# A minibinder and a cupin domain, mutation by mutation

Let's begin with a histidine. It sits on a strand of our target, a cupin domain-containing protein from Actinomycetes, and its ring offers a partner both a flat face to lean on and nitrogens for hydrogen bonds. Opposite it lies the second helix of an 86-residue minibinder, which ends in a proline-rich tail.

Here is the target: MTVTPIDLFSCSLHLHRGGEIQAGPRALDPERDGWRLTAFHAKTDADVHADHWEVHPEAEEVVSCLIGMIRLYLRPEEPGQREEEIRLTAGTAAIVPRGRWHRLELDTPSNVLAVTLPRGSRLEKRTVSRPRGPVPGRAGPGR

Here is the starting binder: NMEGMTPEEKVAEVRRRYRPDLEELEREMAPLRAELRAAIEAGDEDSAREIKEVLEEMEMPAAAFLFGEQDAIRKALGKEEEPPPV

Predicted starting complex, target first:
């Protein structure tokens, strides 16, 4: 039998050095050497892991929007700088520089396609700053 | 109710529901894109800016209909994904 369609939202495509391509796990595996192509059918920010920063130290990454509208954030490299926001509408892409921490959020439900080199990649849970508070902030609601 | 339909019939039924709205938006956007090109070529910066703003506002509903159609097709075909629990 012949070429069978693959549901890209159910698995990733792993592209190996010798030209072999196989469907495989979606999870980012920092031990994996080949390129990973992953599509997201994202309804919420959680579906693009918006609560994590991500970095790929061994290669650039393609992040593209195929349907919808998303925001790519690059974490600042210098103290006092703001996060850089790149908005991607359908049919556009960004090339994330090697070693740049980044994350995604949705403007609307979106299909996202990423081409990533997983080796050495890391994730970091994003810590949302707490308001520097009035002293009574600890006497807040319900306690 | 789409039980008993072939996959192709299910896709056609979902497209019948979503495509009229998509096609209407596309009909409205096409002439605006032509007007934007003309305004840029004429150096009419105020018109170009206004037309861009209208097109940008139309992109959100258009994206919503495209995604919604795809999502409905996936549901009709039994293709669901559950994000991994954290």
């Amino acid at each position: 039998m012949t070429v069978t369609p693959i549901d890209l939202f159910s698995c990733s495509l792993h592209l190996h050095r010798g030209g072999e391509i196989q469907a495989g796990p979606r999870a980012l595996d920092p031990e994996r050497d080949g390129w990973r192509l992953t599509a997201f059918h994202a309804k919420t920010d959680a579906d693009v892991h918006a609560d994590h920063w991500e970095v790929h130290p061994e290669a650039e990454e393609v992040v593209s929007c195929l349907i919808g509208m998303i925001r790519l954030y690059l974490r600042p490299e210098e103290p006092g700088q703001r996060e850089e926001e790149i908005r991607l509408t359908a049919g556009t892409a960004a090339i994330v520089p090697r070693g740049r921490w980044h994350r995604l959020e949705l403007d609307t439900p979106s299909n996202v396609l990423a081409v990533t080199l997983p080796r050495g990649s890391r994730l970091e849970k994003r810590t949302v700053s707490r308001p520097r508070g009035p002293v009574p902030g600890r006497a807040g609601p319900g306690r | 109710n789409m039980e008993g339909m072939t996959p192709e019939e299910k896709v056609a039924e979902v497209r019948r529901r979503y495509r009229p709205d998509l096609e209407e938006l596309e009909r409205e956007m096409a002439p605006l894109r032509a007007e934007l090109r003309a305004a840029i070529e004429a150096g009419d910066e105020d018109s170009a800016r206004e037309i861009k703003e209208v097109l940008e506002e139309m992109e959100m509903p258009a994206a919503a209909f495209l995604f919604g159609e795809q999502d409905a097709i996936r549901k009709a075909l039994g293709k669901e994904e559950e994000p991994p629990p954290v």

Every structure and outcome here is computed, and none comes from an experiment. Each step mutates the baseline, meaning the best design so far, and is judged against it.

## M60→K and A62→H

We start in the second helix with M60→K and A62→H, and the prediction is a tighter binder. M60 rests against target T108, whereas the lysine finds no steady partner. Position 62 has none before or after, and binder A63 loses touch with target G68. The contacts therefore don't explain the gain, but both mutations enter the baseline.

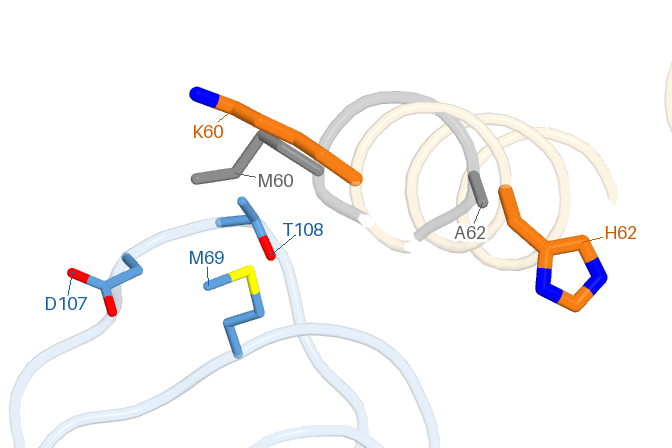
M60→K and A62→H are shown with target M69, D107 and T108, with old side chains in gray, new ones in orange and target residues in blue. Each close-up shows one of several predicted models, with close polar atoms joined by dashes; a bond that most other predictions lack is treated as absent in the text.

## F67→I

If we make the mutation F67→I, the binder is predicted to hold the target more strongly. The phenylalanine spreads from the helix across target H41, A42, K43, P109 and S110. Isoleucine keeps the last two and adds the target's own I67, while binder K60 settles against target T108. A compact, branched hydrocarbon may simply fit this patch better than a ring. We carry it forward.

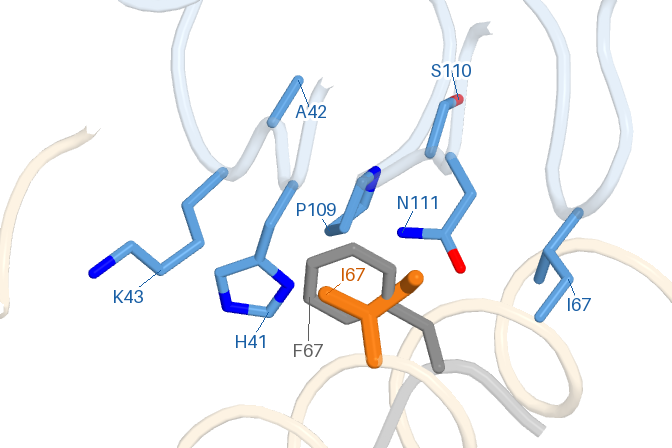
F67→I is shown among target H41, K43, I67, P109 and S110.

## V86→T

For predicted binding, V86→T at the tip of the tail is neutral. Valine touches target F40, and threonine, similar in shape but more polar, makes no lasting contact. That suggests this particular contact is worth little. We keep the valine.

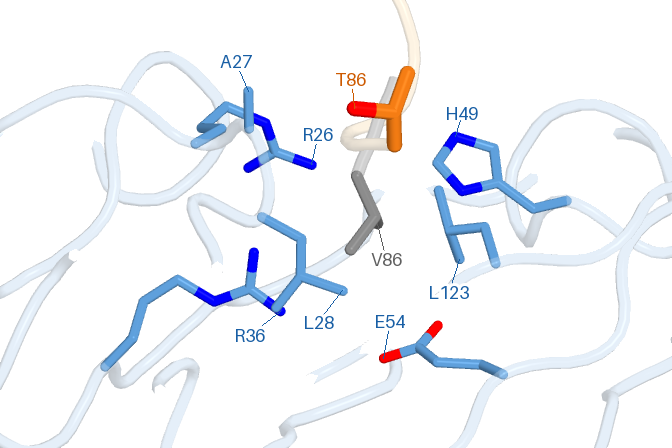
V86→T is shown with target R26, H49, E54 and L123.

## E80→S and E81→T

The variant with E80→S and E81→T is predicted to bind far better. Both sit in the tail, where position 80 has no steady partner either way. E81 only grazes target K43, but T81 lies against target H41 and makes a backbone hydrogen bond with K43. Further along, binder P83 gains a backbone hydrogen bond to target R26, and binder P84 meets target T38.

Two salt bridges go, binder D71 to target K43 and binder K79 to target D7. A better-seated tail plausibly outweighs them, though we can't divide the credit between the mutations. Both join the baseline.

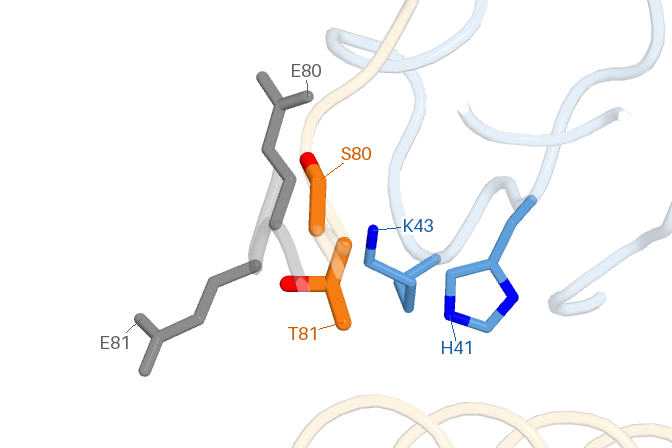
E80→S and E81→T are shown beside target H41 and K43.

## K60→S and P84→L

In the modelled complex, K60→S with P84→L reduces affinity. On the helix, the short serine hardly reaches target T108. In the tail, P84 nestles against target R26, T38 and F40 and makes a backbone hydrogen bond to H49, while leucine keeps only R26. Proline's rigid ring may hold the tail in shape, although either mutation could contribute. The baseline stands.

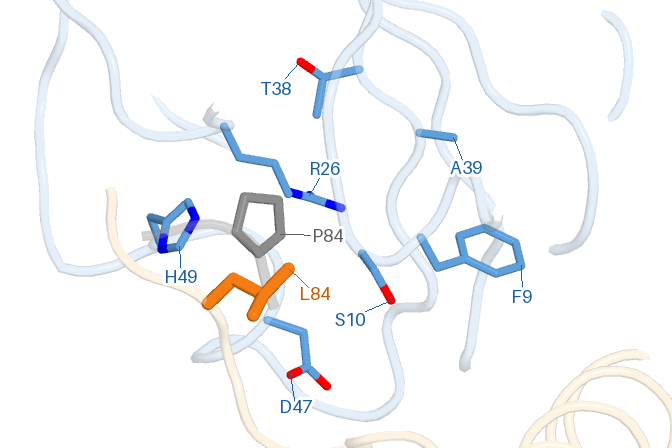
P84→L is shown with target R26, T38, D47 and H49.

## I67→Y and P84→W

Next come I67→Y and P84→W, and the prediction is a far looser binder. Tyrosine hydrogen-bonds to target H41 and covers the patch phenylalanine once did, giving up target I67. Tryptophan keeps target F40 and H49 but loses R26 and T38, and binder T81 loses its bond to target K43. This fits the idea that a ring suits position 67 poorly, but the tryptophan could equally be responsible. We keep neither.

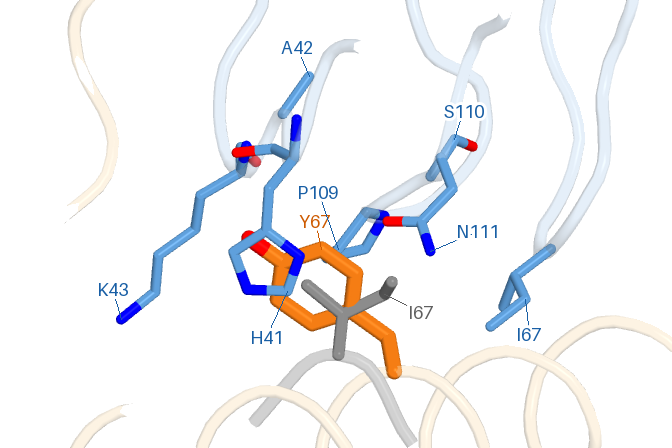
I67→Y is shown among target H41, K43, I67, P109 and S110.

## Q70→Y

If we introduce Q70→Y, the binder is expected to bind much less strongly. From the helix, glutamine touches target F9 and H41 and hydrogen-bonds to H41 and N111. Tyrosine preserves the packing and loses both bonds. Since this mutation comes alone, it is good evidence that the site favors the amide, which can both donate and accept hydrogen bonds. Q70 stays.

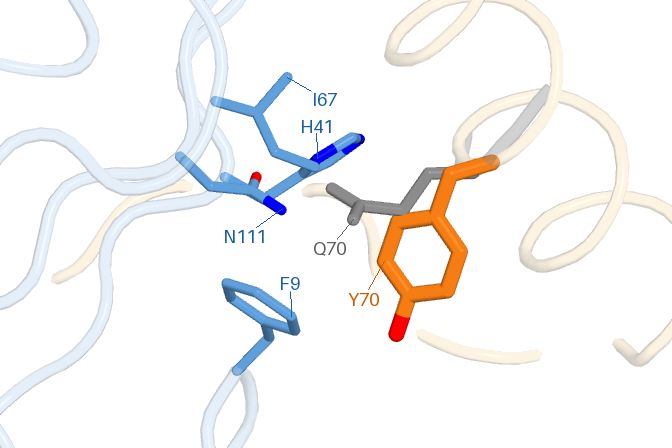
Q70→Y is shown with target F9, H41, I67 and N111.

## D71→K and T81→W

For predicted binding, D71→K with T81→W is highly detrimental. In the baseline both positions touch target H41, one from the helix and one from the tail. The variant can't be placed reliably on the target, so we have no new contacts to read. A positive charge near target K43 and a bulky ring in threonine's place are both possible causes. We discard the pair.

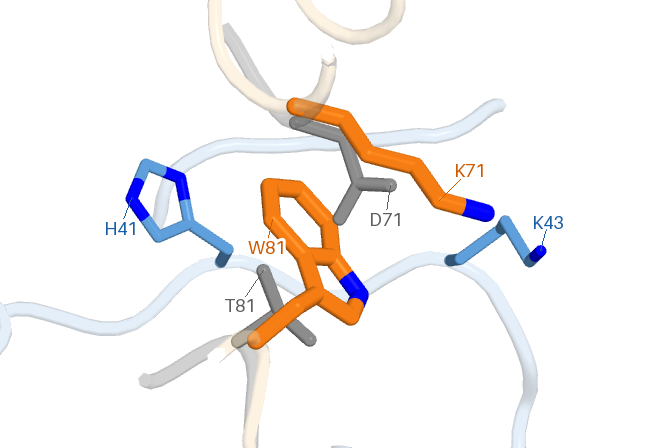
D71→K and T81→W are shown with target H41 and K43.

## R74→P and V86→R

The variant with R74→P and V86→R is predicted to bind far worse. Binder R74 engages target D7, F9 and S10, and binder V86 now lies against target H49, H52 and L123. Again the variant's placement is too uncertain to interpret. Proline tends to break helices, and arginine may be too large or too charged for valine's spot. Neither is kept.

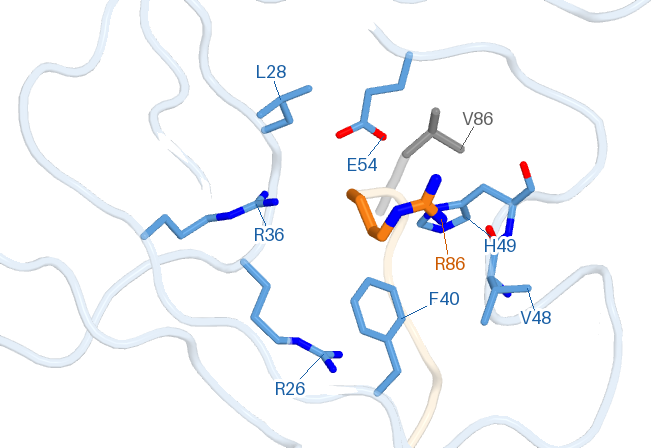
V86→R, laid onto the earlier design's pose, is shown with target R26, F40, H49 and E54.

## A64→V

In the modelled complex, A64→V leaves affinity about the same. Alanine and valine both reach from the helix to target P109, so there seems to be room for a little more hydrocarbon, but no reward for it. The baseline keeps alanine.

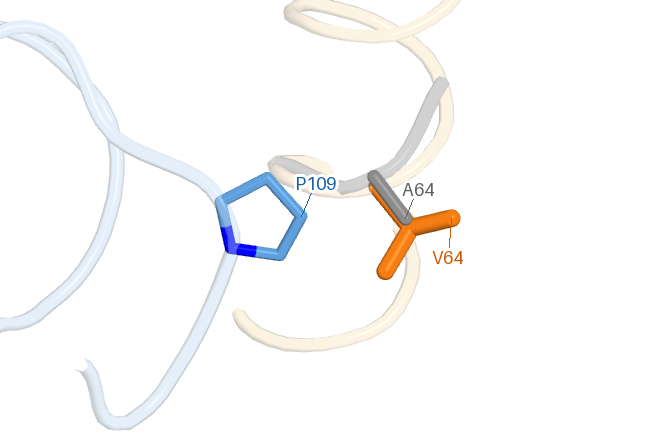
A64→V is shown next to target P109.

## R74→M

With R74→M, the prediction is a looser binder. From the helix, arginine forms a salt bridge with target D7, hydrogen-bonds to S10 and leans on F9. Methionine keeps F9 and adds H41, but can't replace the polar links, and the tail also loses two backbone bonds to target R26. Binder K79 picks up target D7, apparently without making up the difference. We retain arginine.

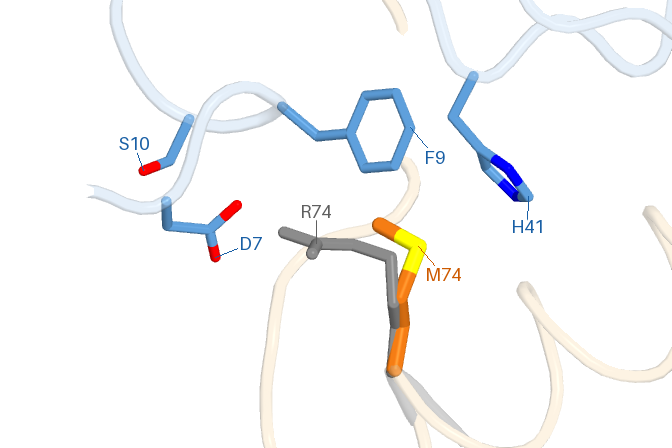
R74→M is shown with target D7, F9, S10 and H41.

## A64→R and K79→D

If we combine A64→R and K79→D, binding is expected to be much weaker. Arginine still touches target P109. In the tail, K79 just brushes target D7, while aspartate makes no steady contact and may be repelled by that like charge. Binder T81 also loses its hold on target H41 and K43. We can't separate the two effects, and the baseline is unchanged.

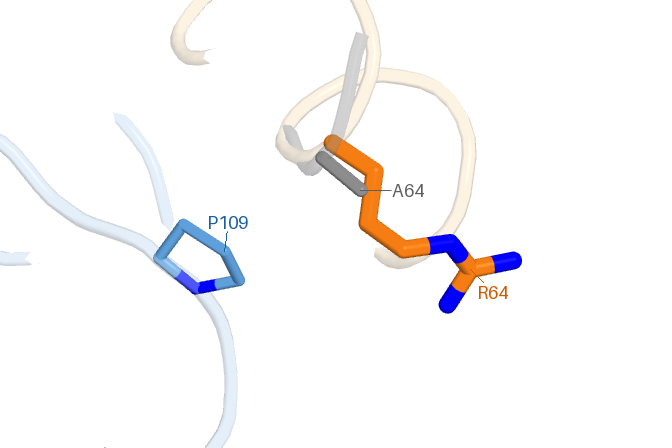
A64→R is shown next to target P109.

## A63→Y and P85→Q

For predicted binding, A63→Y with P85→Q is strongly detrimental. On the helix, alanine touches only target T108, and tyrosine adds target I67, G68, M69 and A90. In the tail, however, glutamine keeps target A27 and loses R26, as do the backbone bonds from binder E82 and P83. A wider footprint on the helix may not compensate for a loosened tail, or the tyrosine may itself be a burden. Both are dropped.

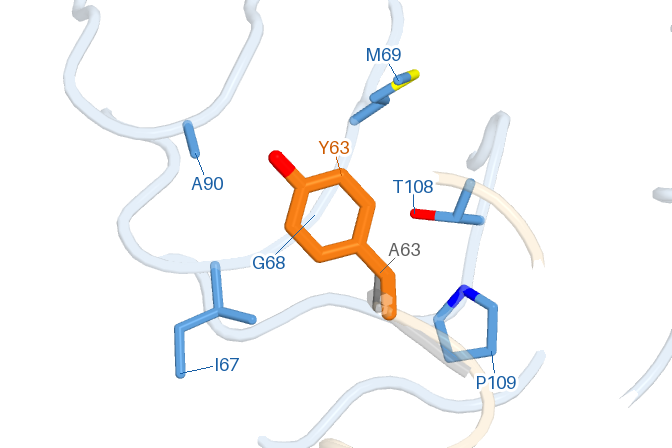
A63→Y is shown among target I67, G68, M69, A90 and T108.

## P85→F

The P85→F variant is predicted to bind far worse. Proline sits against target R26 and A27. Phenylalanine moves to target L28, H49, H52, E54 and L123, with a backbone hydrogen bond to R36. That sounds generous, but binder T81, E82 and P83 all lose their backbone bonds to the target. The likely reading is that the ring finds a new home by pulling the tail out of position. Proline stays.

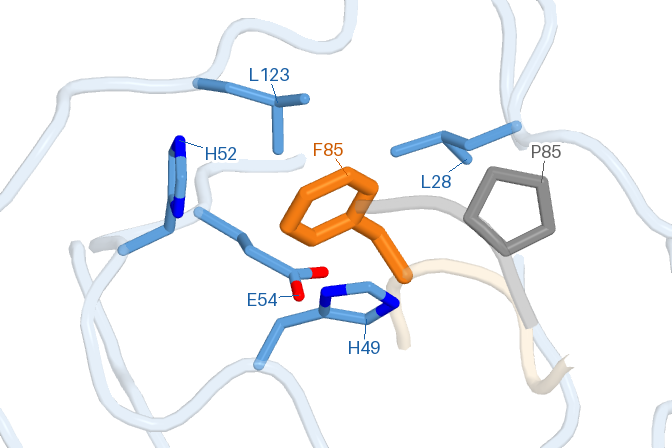
P85→F, with the old binder laid onto the new pose, is shown with target L28, H49, H52, E54 and L123.

## A64→R and P85→I

In the modelled complex, A64→R with P85→I lowers affinity. Arginine again keeps target P109, while isoleucine loses target R26 and only skims A27. Binder T81 lets go of target H41 and K43. Neither mutation is isolated here, but each replacement of P85 we have seen comes with lost backbone bonds in the tail. We stay with the baseline.

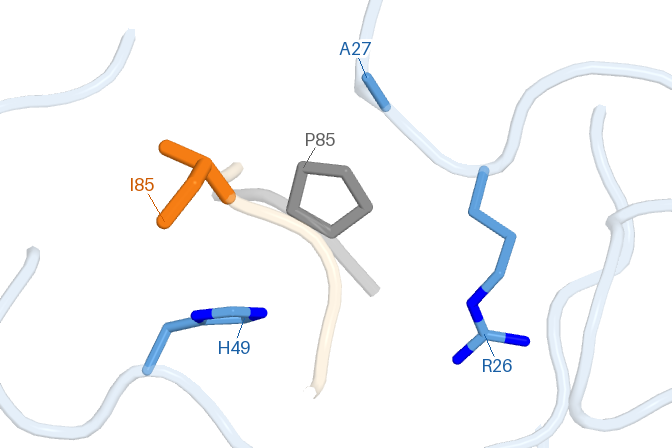
P85→I is shown with target R26, A27 and H49.

## D71→E and R74→M

With D71→E and R74→M together on the helix, the prediction is a far looser binder. Aspartate hydrogen-bonds to target H41, whereas glutamate, one carbon longer, pairs with target K43. Methionine touches only target H41, giving up D7, F9 and S10. R74→M alone carries a smaller penalty, so the glutamate probably adds harm despite conserving the charge. Neither is carried forward.

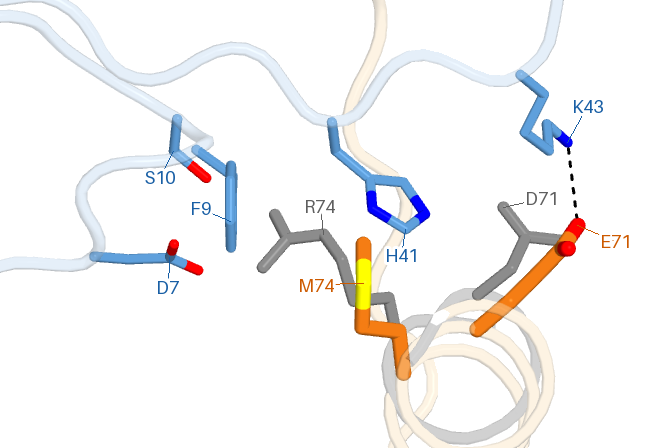
D71→E and R74→M are shown with target D7, F9, S10, H41 and K43.

## D71→E and K79→H

If we pair D71→E with K79→H, the binder is expected to bind much less strongly. Glutamate again trades target H41 for K43. The new histidine in the tail hydrogen-bonds to target D7, but binder R74 loses target S10 and binder T81 slips off H41. The repeated trade points toward the glutamate, without clearing the histidine. We set both aside.

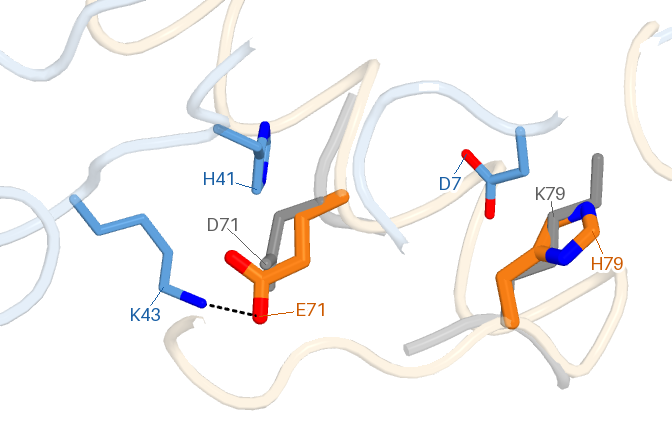
D71→E and K79→H are shown with target D7, H41 and K43.

## E56→H and Q70→H

For predicted binding, the helix mutations E56→H and Q70→H are together highly detrimental. Position 56 exchanges a salt bridge with target R87 for contact with M69. Binder H70 still touches target F9 and bonds to H41, but misses N111, and binder D71 loses its own bond to H41. Histidine seems an incomplete stand-in for glutamine, though the lost salt bridge may matter too. The baseline holds.

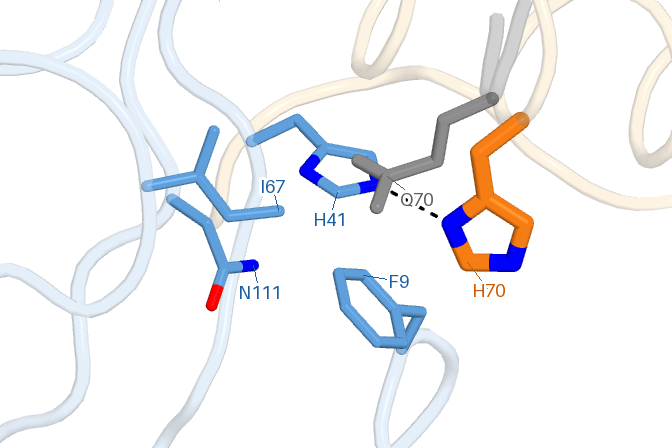
Q70→H is shown with target F9, H41, I67 and N111.

## The design with M60→K, A62→H, F67→I, E80→S and E81→T

The best design of the series carries these five mutations, and it is predicted to bind far better than the start, with a confidently modelled interface.

Here is its sequence: NMEGMTPEEKVAEVRRRYRPDLEELEREMAPLRAELRAAIEAGDEDSAREIKEVLEEMEKPHAAFLIGEQDAIRKALGKSTEPPPV

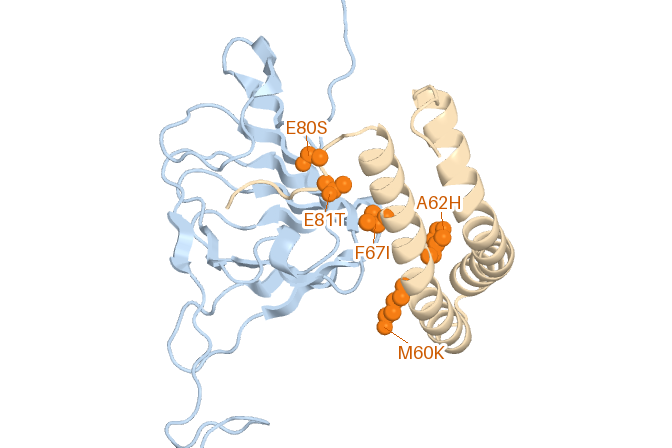
The whole final complex is shown with the target in pale blue, the binder in pale orange and side chains that differ from the start as orange spheres.

So what does this target want? On the binder's helix, the predictions favor a precise polar group around target H41: glutamine at 70 to bond with H41 and N111, a short aspartate at 71 to bond with H41, and arginine at 74 to reach target D7 and S10. Beside them, they favor a compact hydrophobic side chain over a ring at binder position 67, and accept alanine or valine at 64.

In the binder's tail, they favor the small polar pair S80 and T81 over glutamates, and prolines at 84 and 85, which appear to position the backbone against target R26 and H49. They argue against bulky replacements for those prolines, and against chasing a salt bridge from position 71 to target K43, which returns in several poorer variants. Above all, they favor keeping the hydrogen bonds around target H41 and along the tail over adding contacts at their expense.